# Fitting a nanobody to a ribonuclease P protein

How does a binder grip a protein rich in lysine and arginine? Nonpolar surfaces gain from being buried together, but charged groups and backbone amides give up their water only at a price, which a suitable partner must repay. Every side chain at an interface has to strike this balance in the space available.

The target here is the ribonuclease P protein component from an unclassified member of the Parcubacteria group, and the binder is a 121-residue nanobody (VHH). All structures and binding outcomes below are computed predictions, and none has been measured.

Target sequence: MLPKPHRLNRSKDISHVFQKGRSFFTKILGFKVVKNHLGVSRFGIITSIKVEKRATKRNKIKRRIREIIRLKLPDIKEGYDFLIIALPPIVDKNYQEISETIHQILQKLKLLNK

Starting binder: QVQLQESGGGLVQAGGSLRLSCTYSGQYSSHAEVGWFRQAPGKERETVATILVAVGITQYADAVKGRFTISRDNAKDTVYLEMNSLKPEDTAVYYCASIGAFSPGGDFDNWGQGTQVTVSS

Residues are numbered sequentially along each chain, not by an antibody scheme. In the starting model, binder Ala32 in CDR1 rests on target Phe25, while binder Glu33 forms a salt bridge with target Lys32. Each variant is built from, and compared with, the best design so far, called the incumbent.

## 1. Positions 59 and 105

Evaluate Gln59Arg with Gly105Leu: is the variant a better, worse or equivalent binder?

It is predicted to be far worse. In the incumbent, Gln59 in CDR2 lies against Phe18 on a target helix, and Gly105 in CDR3 grazes target Arg22 and Ser23. The variant yields no reliable model of the complex. Added positive charge may suit this basic target poorly, or leucine may crowd the loop, but the two effects cannot be separated.

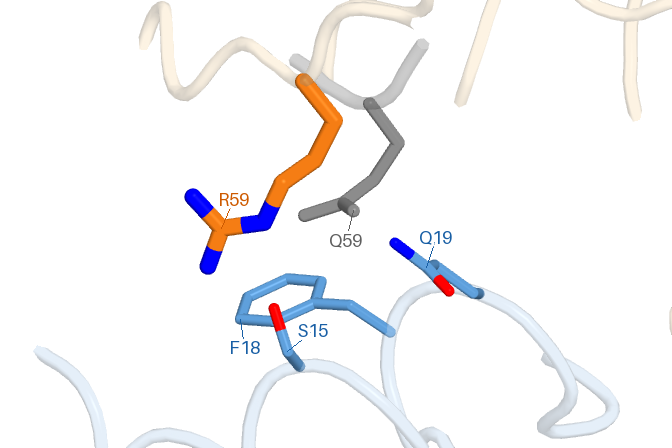
Gln59Arg near target Ser15, Phe18 and Gln19, with the old side chain in gray, the new one in orange and target residues in blue. In every panel, a dashed line is a polar contact in that particular model; the description keeps to bonds found in a majority of the models.

## 2. Positions 55 and 106

Do Val55Ile and Gly106His leave the binder's affinity intact?

Predicted affinity actually increases. Val55 in CDR2 only skims a patch of the target, whereas isoleucine, one carbon larger, settles against Ser48, Lys50 and Pro88 there. Position 106 in CDR3 remains marginal to target Ser23, and binder Pro104 gains contact with target Phe24. Better filling at 55 is a plausible cause, though neither swap is tested alone. Both are carried forward.

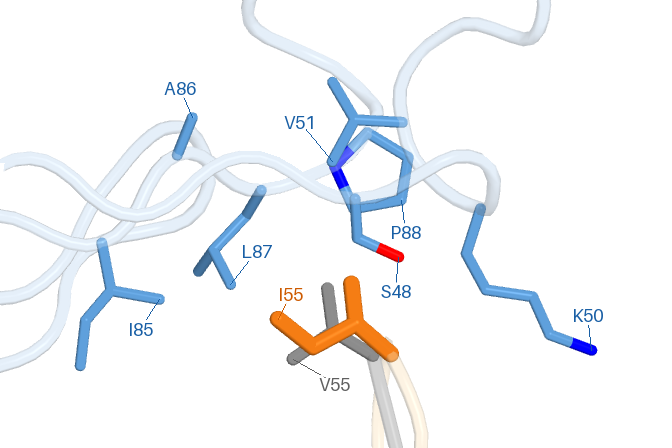
Val55Ile beside target Ser48, Lys50, Leu87 and Pro88.

## 3. Positions 32 and 104

Do Ala32Trp and Pro104Trp cost anything in binding?

Yes, predicted binding weakens. Trp32 keeps alanine's contact with target Phe25 and reaches Leu87. Trp104 in CDR3 keeps proline's contact with target Phe24 and reaches Leu109. However, binder Phe102 loses its hold on target Lys27. The bulky rings may disturb the fit more than their new contacts repay, so the incumbent stays.

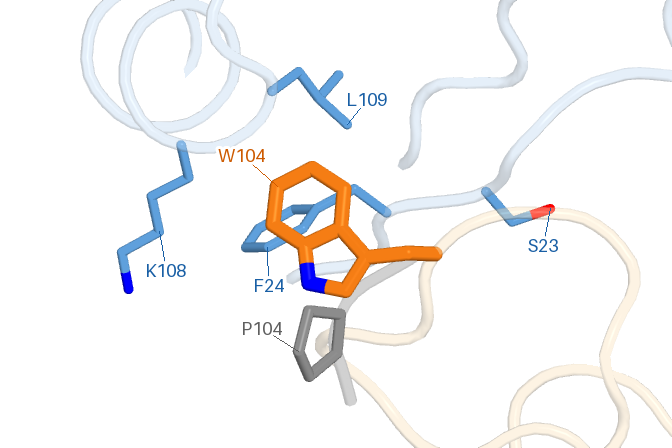
Pro104Trp near target Phe24, Lys108 and Leu109, with the old binder laid onto the new pose.

## 4. Position 99

Is it correct to say that the Ile99Pro variant outperforms the incumbent?

No, it is predicted to underperform badly. Ile99, near the start of CDR3, only brushes target Ser23 and Lys32, yet with proline no convincing complex emerges. Such faint contacts do not explain the result. Proline removes an amide hydrogen and restricts the backbone, which may misdirect the loop that follows.

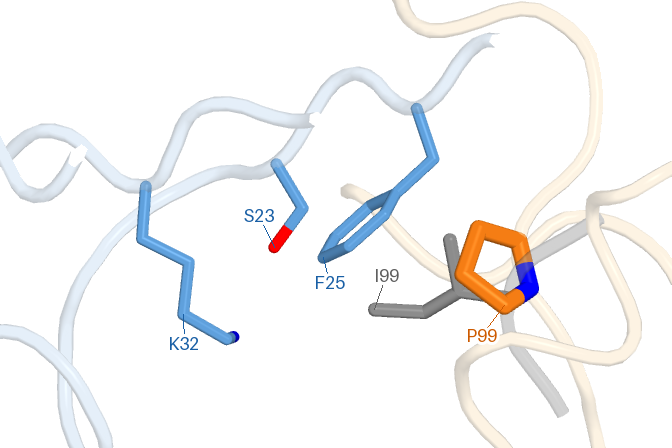
Ile99Pro near target Ser23, Phe25 and Lys32.

## 5. Position 105

What happens to binding when the binder carries Gly105Val?

Binding is predicted to improve. In the current incumbent, Gly105 makes a backbone hydrogen bond with Ser23 on a target strand. Valine preserves that bond and adds side-chain contact with the same residue. Its branched shape also favors an extended backbone, which may help here. This single swap earns the credit and joins the incumbent.

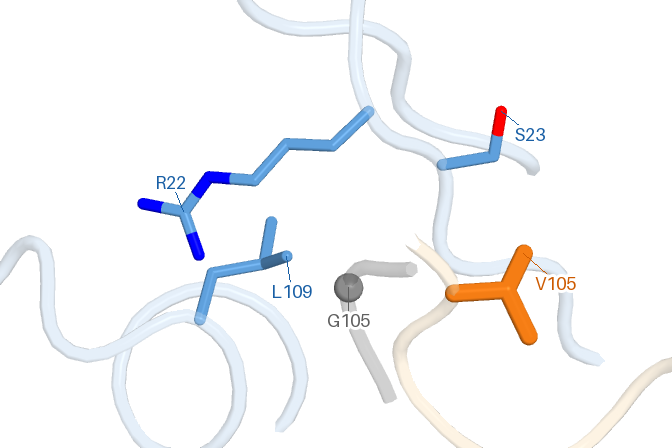
Gly105Val beside target Arg22, Ser23 and Leu109.

## 6. Positions 102 and 103

How do Phe102Pro and Ser103Gly affect the thermodynamic favorability of binding?

It is predicted to go down. Phe102 in CDR3 hydrogen-bonds to the backbone of target Phe25 and lays its ring against Thr26 and Lys27 in the adjoining loop. Proline, which lacks an amide hydrogen, retains only a glancing contact with Phe25. Position 103 stays peripheral.

The neighbors shift too. Binder Val105 trades its bond to target Ser23 for contacts with Phe24, Lys108 and Leu109, while binder Pro104 leaves Phe24 and Lys108. The new contacts apparently cannot replace the lost strand pairing and ring contacts, and neither swap is kept.

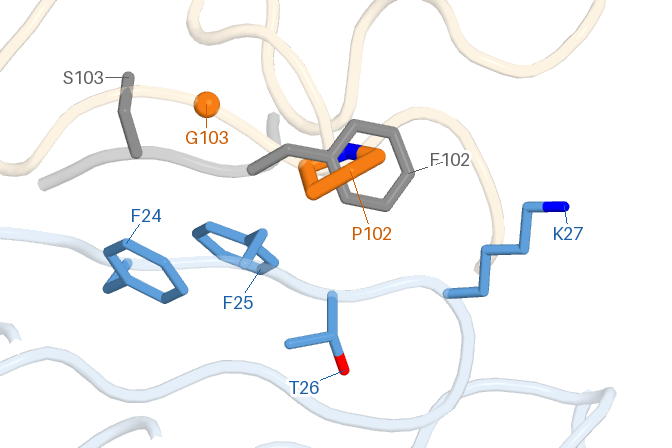
Phe102Pro and Ser103Gly along target Phe24, Phe25, Thr26 and Lys27.

## 7. Positions 101 and 106

Evaluate Ala101Tyr with His106Gly: better, worse or equivalent?

The prediction is a better binder. Ala101 in CDR3 rests on target Phe25 alone, whereas tyrosine also covers Thr26 and Lys27. A flat ring is well suited to lying against another ring or the hydrocarbon stem of a lysine. His106 merely grazes target Arg22, but the restored glycine bonds to the Ser23 backbone, a role that binder Val105 gives up. Binder Phe102 gains target Phe24, while Pro104 loses it and Lys108.

Either swap could drive the improvement, and both enter the incumbent.

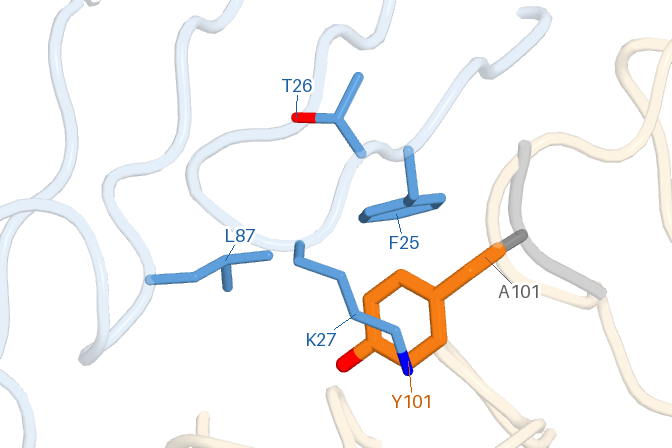
Ala101Tyr beside target Phe25, Thr26, Lys27 and Leu87.

## 8. Positions 52 and 102

Do Leu52Asp and Phe102Tyr leave affinity intact?

No, predicted affinity drops sharply, and the variant has no dependable docked structure. Leu52 in CDR2 sits against target Phe25 and Ile85, both nonpolar strand residues. Aspartate would have to shed water there, and neither side chain can pair with its charge. That looks more disruptive than adding a hydroxyl to the ring at 102, although this pair alone cannot assign the blame.

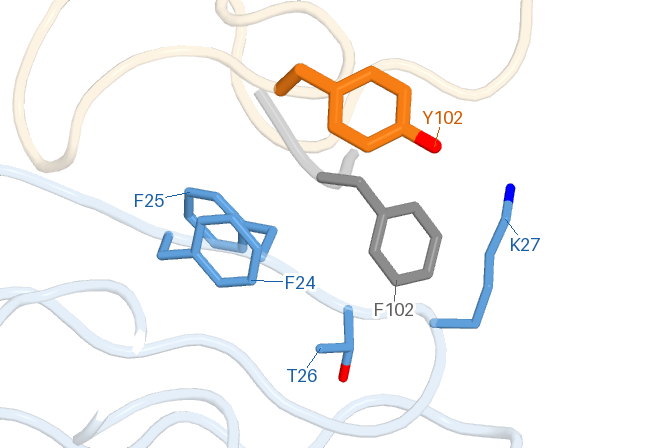
Phe102Tyr near target Phe24, Phe25, Thr26 and Lys27, with the variant laid onto the earlier design's pose.

## 9. Position 101

Does Tyr101Gly cost anything in binding?

Yes, the predicted loss is large. Glycine makes a backbone hydrogen bond with target Phe25 but abandons tyrosine's side-chain contacts with Phe25, Thr26 and Lys27. The damage spreads: binder Leu52 leaves Phe25, and binder Phe102 loses both its backbone bond and its contact with Lys27. A side chain at 101 therefore seems to support its neighbors, and glycine's flexibility may loosen the loop further.

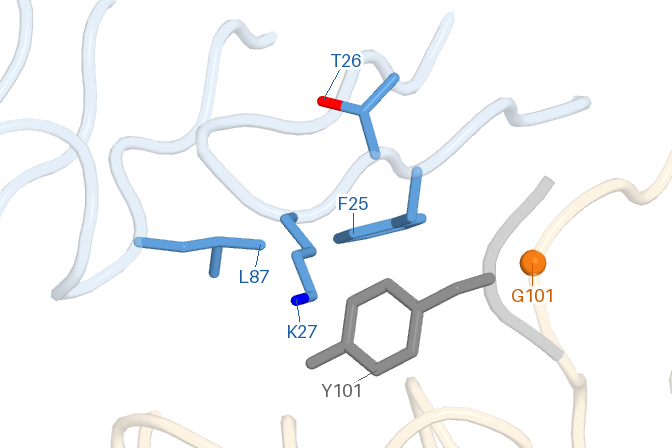
Tyr101Gly beside target Phe25, Thr26, Lys27 and Leu87.

## 10. Position 55

Is it correct to say that the Ile55Lys variant outperforms the incumbent?

No, it is predicted to fall far short. Ile55 nestles among target Ser48, Lys50, Leu87 and Pro88, and with lysine the binder finds no credible placement. The likely reason is that a positive charge enters a largely nonpolar patch next to the target's own positive Lys50.

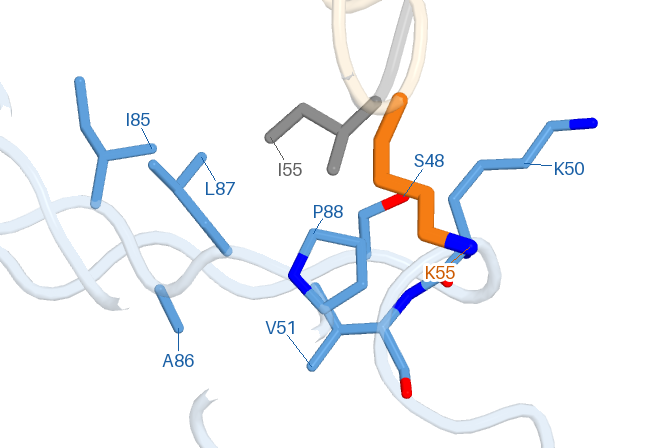
Ile55Lys near target Ser48, Lys50, Leu87 and Pro88, with the variant laid onto the earlier design's pose.

## 11. Positions 54 and 101

What happens to binding when the binder carries Ala54Arg and Tyr101Phe?

Binding is predicted to deteriorate. Ala54 in CDR2 lightly touches target Lys50, Leu87 and Pro88, while arginine brings its charge close to target Lys27. Phe101 covers the same target residues as tyrosine: Phe25, Thr26 and Lys27. Repulsion is thus the more evident explanation, though a role for the missing hydroxyl cannot be excluded. The incumbent stands.

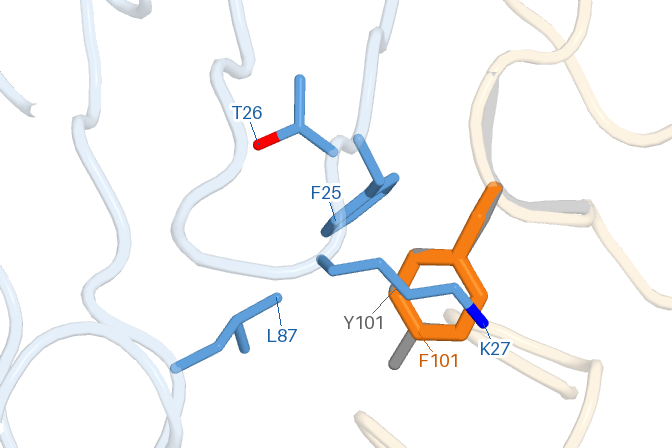
Tyr101Phe beside target Phe25, Thr26, Lys27 and Leu87.

## 12. Positions 59 and 102

How do Gln59Val and Phe102Ser affect the thermodynamic favorability of binding?

The computed favorability falls. Val59 keeps glutamine's contact with target Phe18 and adds Gln19. Ser102 retains the backbone bond with target Phe25 but loses the ring's contacts with Phe24, Thr26 and Lys27. This suggests that the hydrogen bond is only part of what position 102 supplies, although the swap at 59 may also matter.

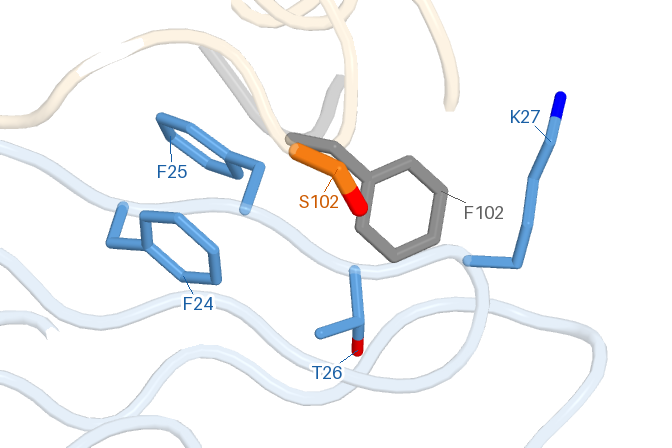
Phe102Ser along target Phe24, Phe25, Thr26 and Lys27.

## 13. Positions 102 and 103

Evaluate Phe102Val with Ser103Tyr: better, worse or equivalent?

This variant is predicted to be much worse. Val102 only skims target Phe24 and Phe25, losing the backbone bond along with the ring's contacts. Tyr103, like the serine before it, makes little contact, just grazing target Phe24 and Lys108. Binder Val105 moves onto target Phe24, Lys108 and Leu109, as in variant 6. Nonpolar character alone seems insufficient at 102, and a ring next door does not compensate.

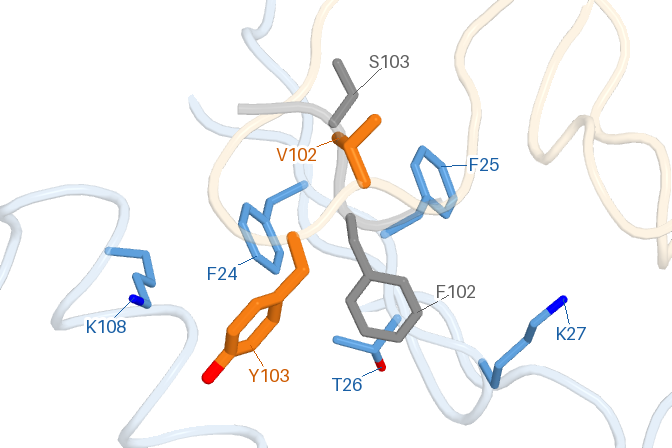
Phe102Val and Ser103Tyr near target Phe24, Phe25, Lys27 and Lys108.

## 14. Positions 101 and 102

Do Tyr101Leu and Phe102Tyr leave affinity intact?

Yes, predicted affinity is about the same. Leu101 holds target Phe25 but lets go of Thr26 and Lys27. Tyr102 preserves all of phenylalanine's contacts and adds a hydrogen bond to the backbone of target Lys27, so a gain may be offsetting a loss. Tyrosine's fit here also points to Leu52Asp as the main trouble in variant 8. With no clear advantage, the incumbent remains.

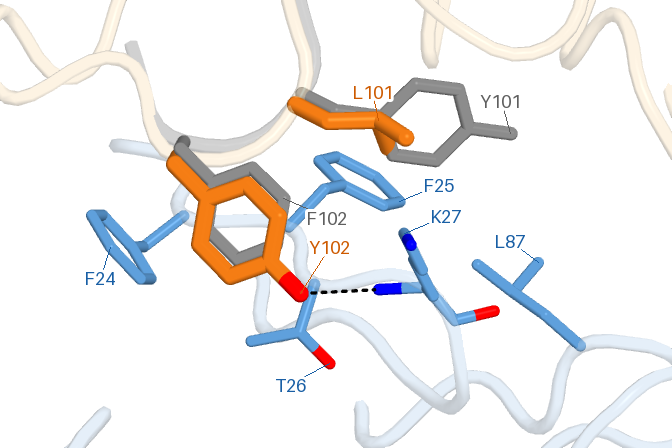
Tyr101Leu and Phe102Tyr beside target Phe24, Phe25, Thr26, Lys27 and Leu87.

## 15. Positions 59 and 102

Do Gln59Ala and Phe102Glu cost anything in binding?

Yes, some predicted binding is lost. Ala59 still meets target Phe18. Glu102 keeps the backbone bond with target Phe25 and the contact with Thr26, but loses Phe24 and Lys27. Glutamate might seem a natural partner for that lysine, yet the model shows no salt bridge. The missing ring is again the likelier cause, though the swaps are not isolated.

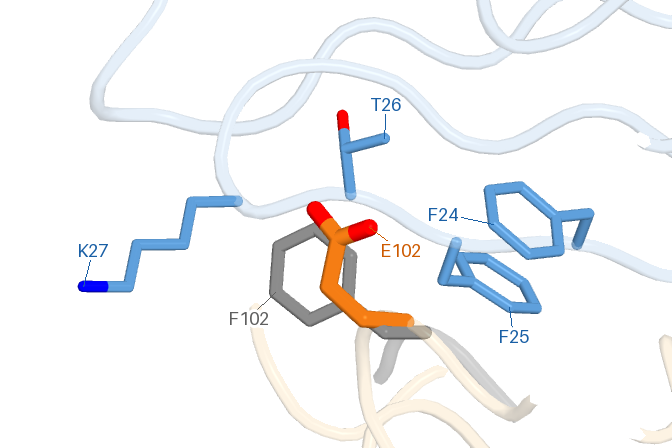
Phe102Glu along target Phe24, Phe25, Thr26 and Lys27.

## 16. Positions 99 and 103

Is it correct to say that the variant with Ile99Glu and Ser103Asp outperforms the incumbent?

No, it is predicted to do far worse, with no trustworthy bound arrangement. In the incumbent, Ile99 now rests on target Phe25, and Ser103 lies at the edge of target Phe24. Both swaps put a carboxylate beside an aromatic ring. Either could pay a dehydration penalty that the target's overall positive charge fails to repay.

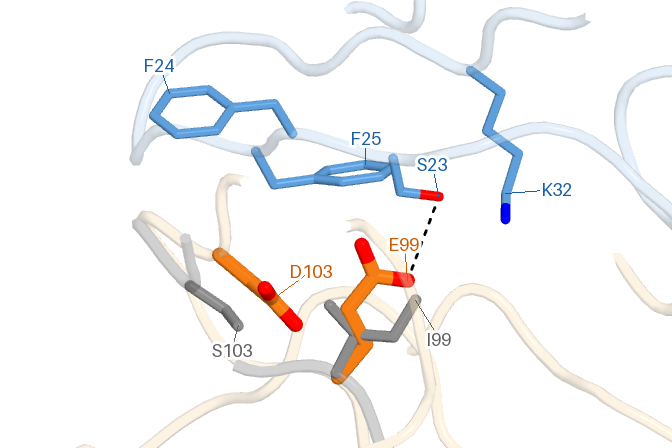
Ile99Glu and Ser103Asp near target Ser23, Phe24, Phe25 and Lys32.

## The resulting design

Variant 7 is the best overall, with a confidently modelled interface and far better predicted binding than the start. It carries Val55Ile, Ala101Tyr and Gly105Val, with position 106 back at its original glycine.

Final binder: QVQLQESGGGLVQAGGSLRLSCTYSGQYSSHAEVGWFRQAPGKERETVATILVAIGITQYADAVKGRFTISRDNAKDTVYLEMNSLKPEDTAVYYCASIGYFSPVGDFDNWGQGTQVTVSS

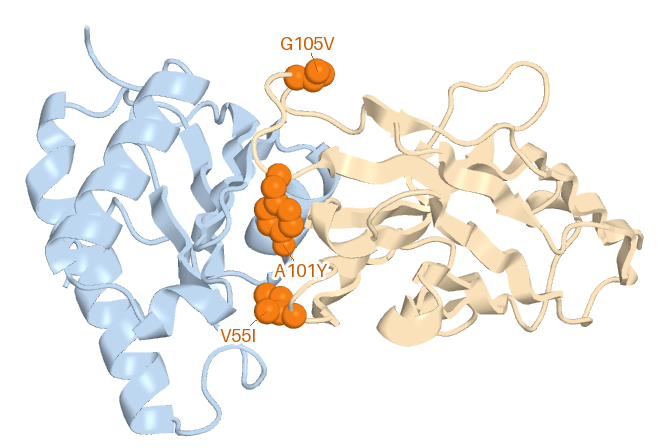
The whole final complex, with the target in pale blue, the binder in pale orange and side chains that differ from the start as orange spheres.

## What this target wants

The predictions favor a binder that surrounds target Phe25 with nonpolar surface, supplied here by binder Ala32, Leu52, Ile99 and Tyr101. Binder Glu33 also rests on that ring while pairing with target Lys32. Position 101 needs a side chain, with tyrosine favored and leucine tolerated alongside Tyr102.

At binder position 102, the models prefer phenylalanine or tyrosine, spanning target Phe24, Thr26 and Lys27 while the backbone bonds to Phe25. Further along the target strand, they favor valine at binder position 105 and a backbone bond to Ser23, made here by Gly106. In CDR2, isoleucine at 55 suits the patch around target Leu87 and Pro88, and Gln59 covers target Phe18.

The predictions disfavor lysine at 55, proline at 99 and glycine at 101. From paired swaps, and so less firmly, they also argue against arginine at 54, acidic residues at 52 or 99, tryptophans at 32 and 104 together, and removal of the ring at 102. Basic as this target is, the modelled site chiefly rewards close nonpolar fit and backbone pairing.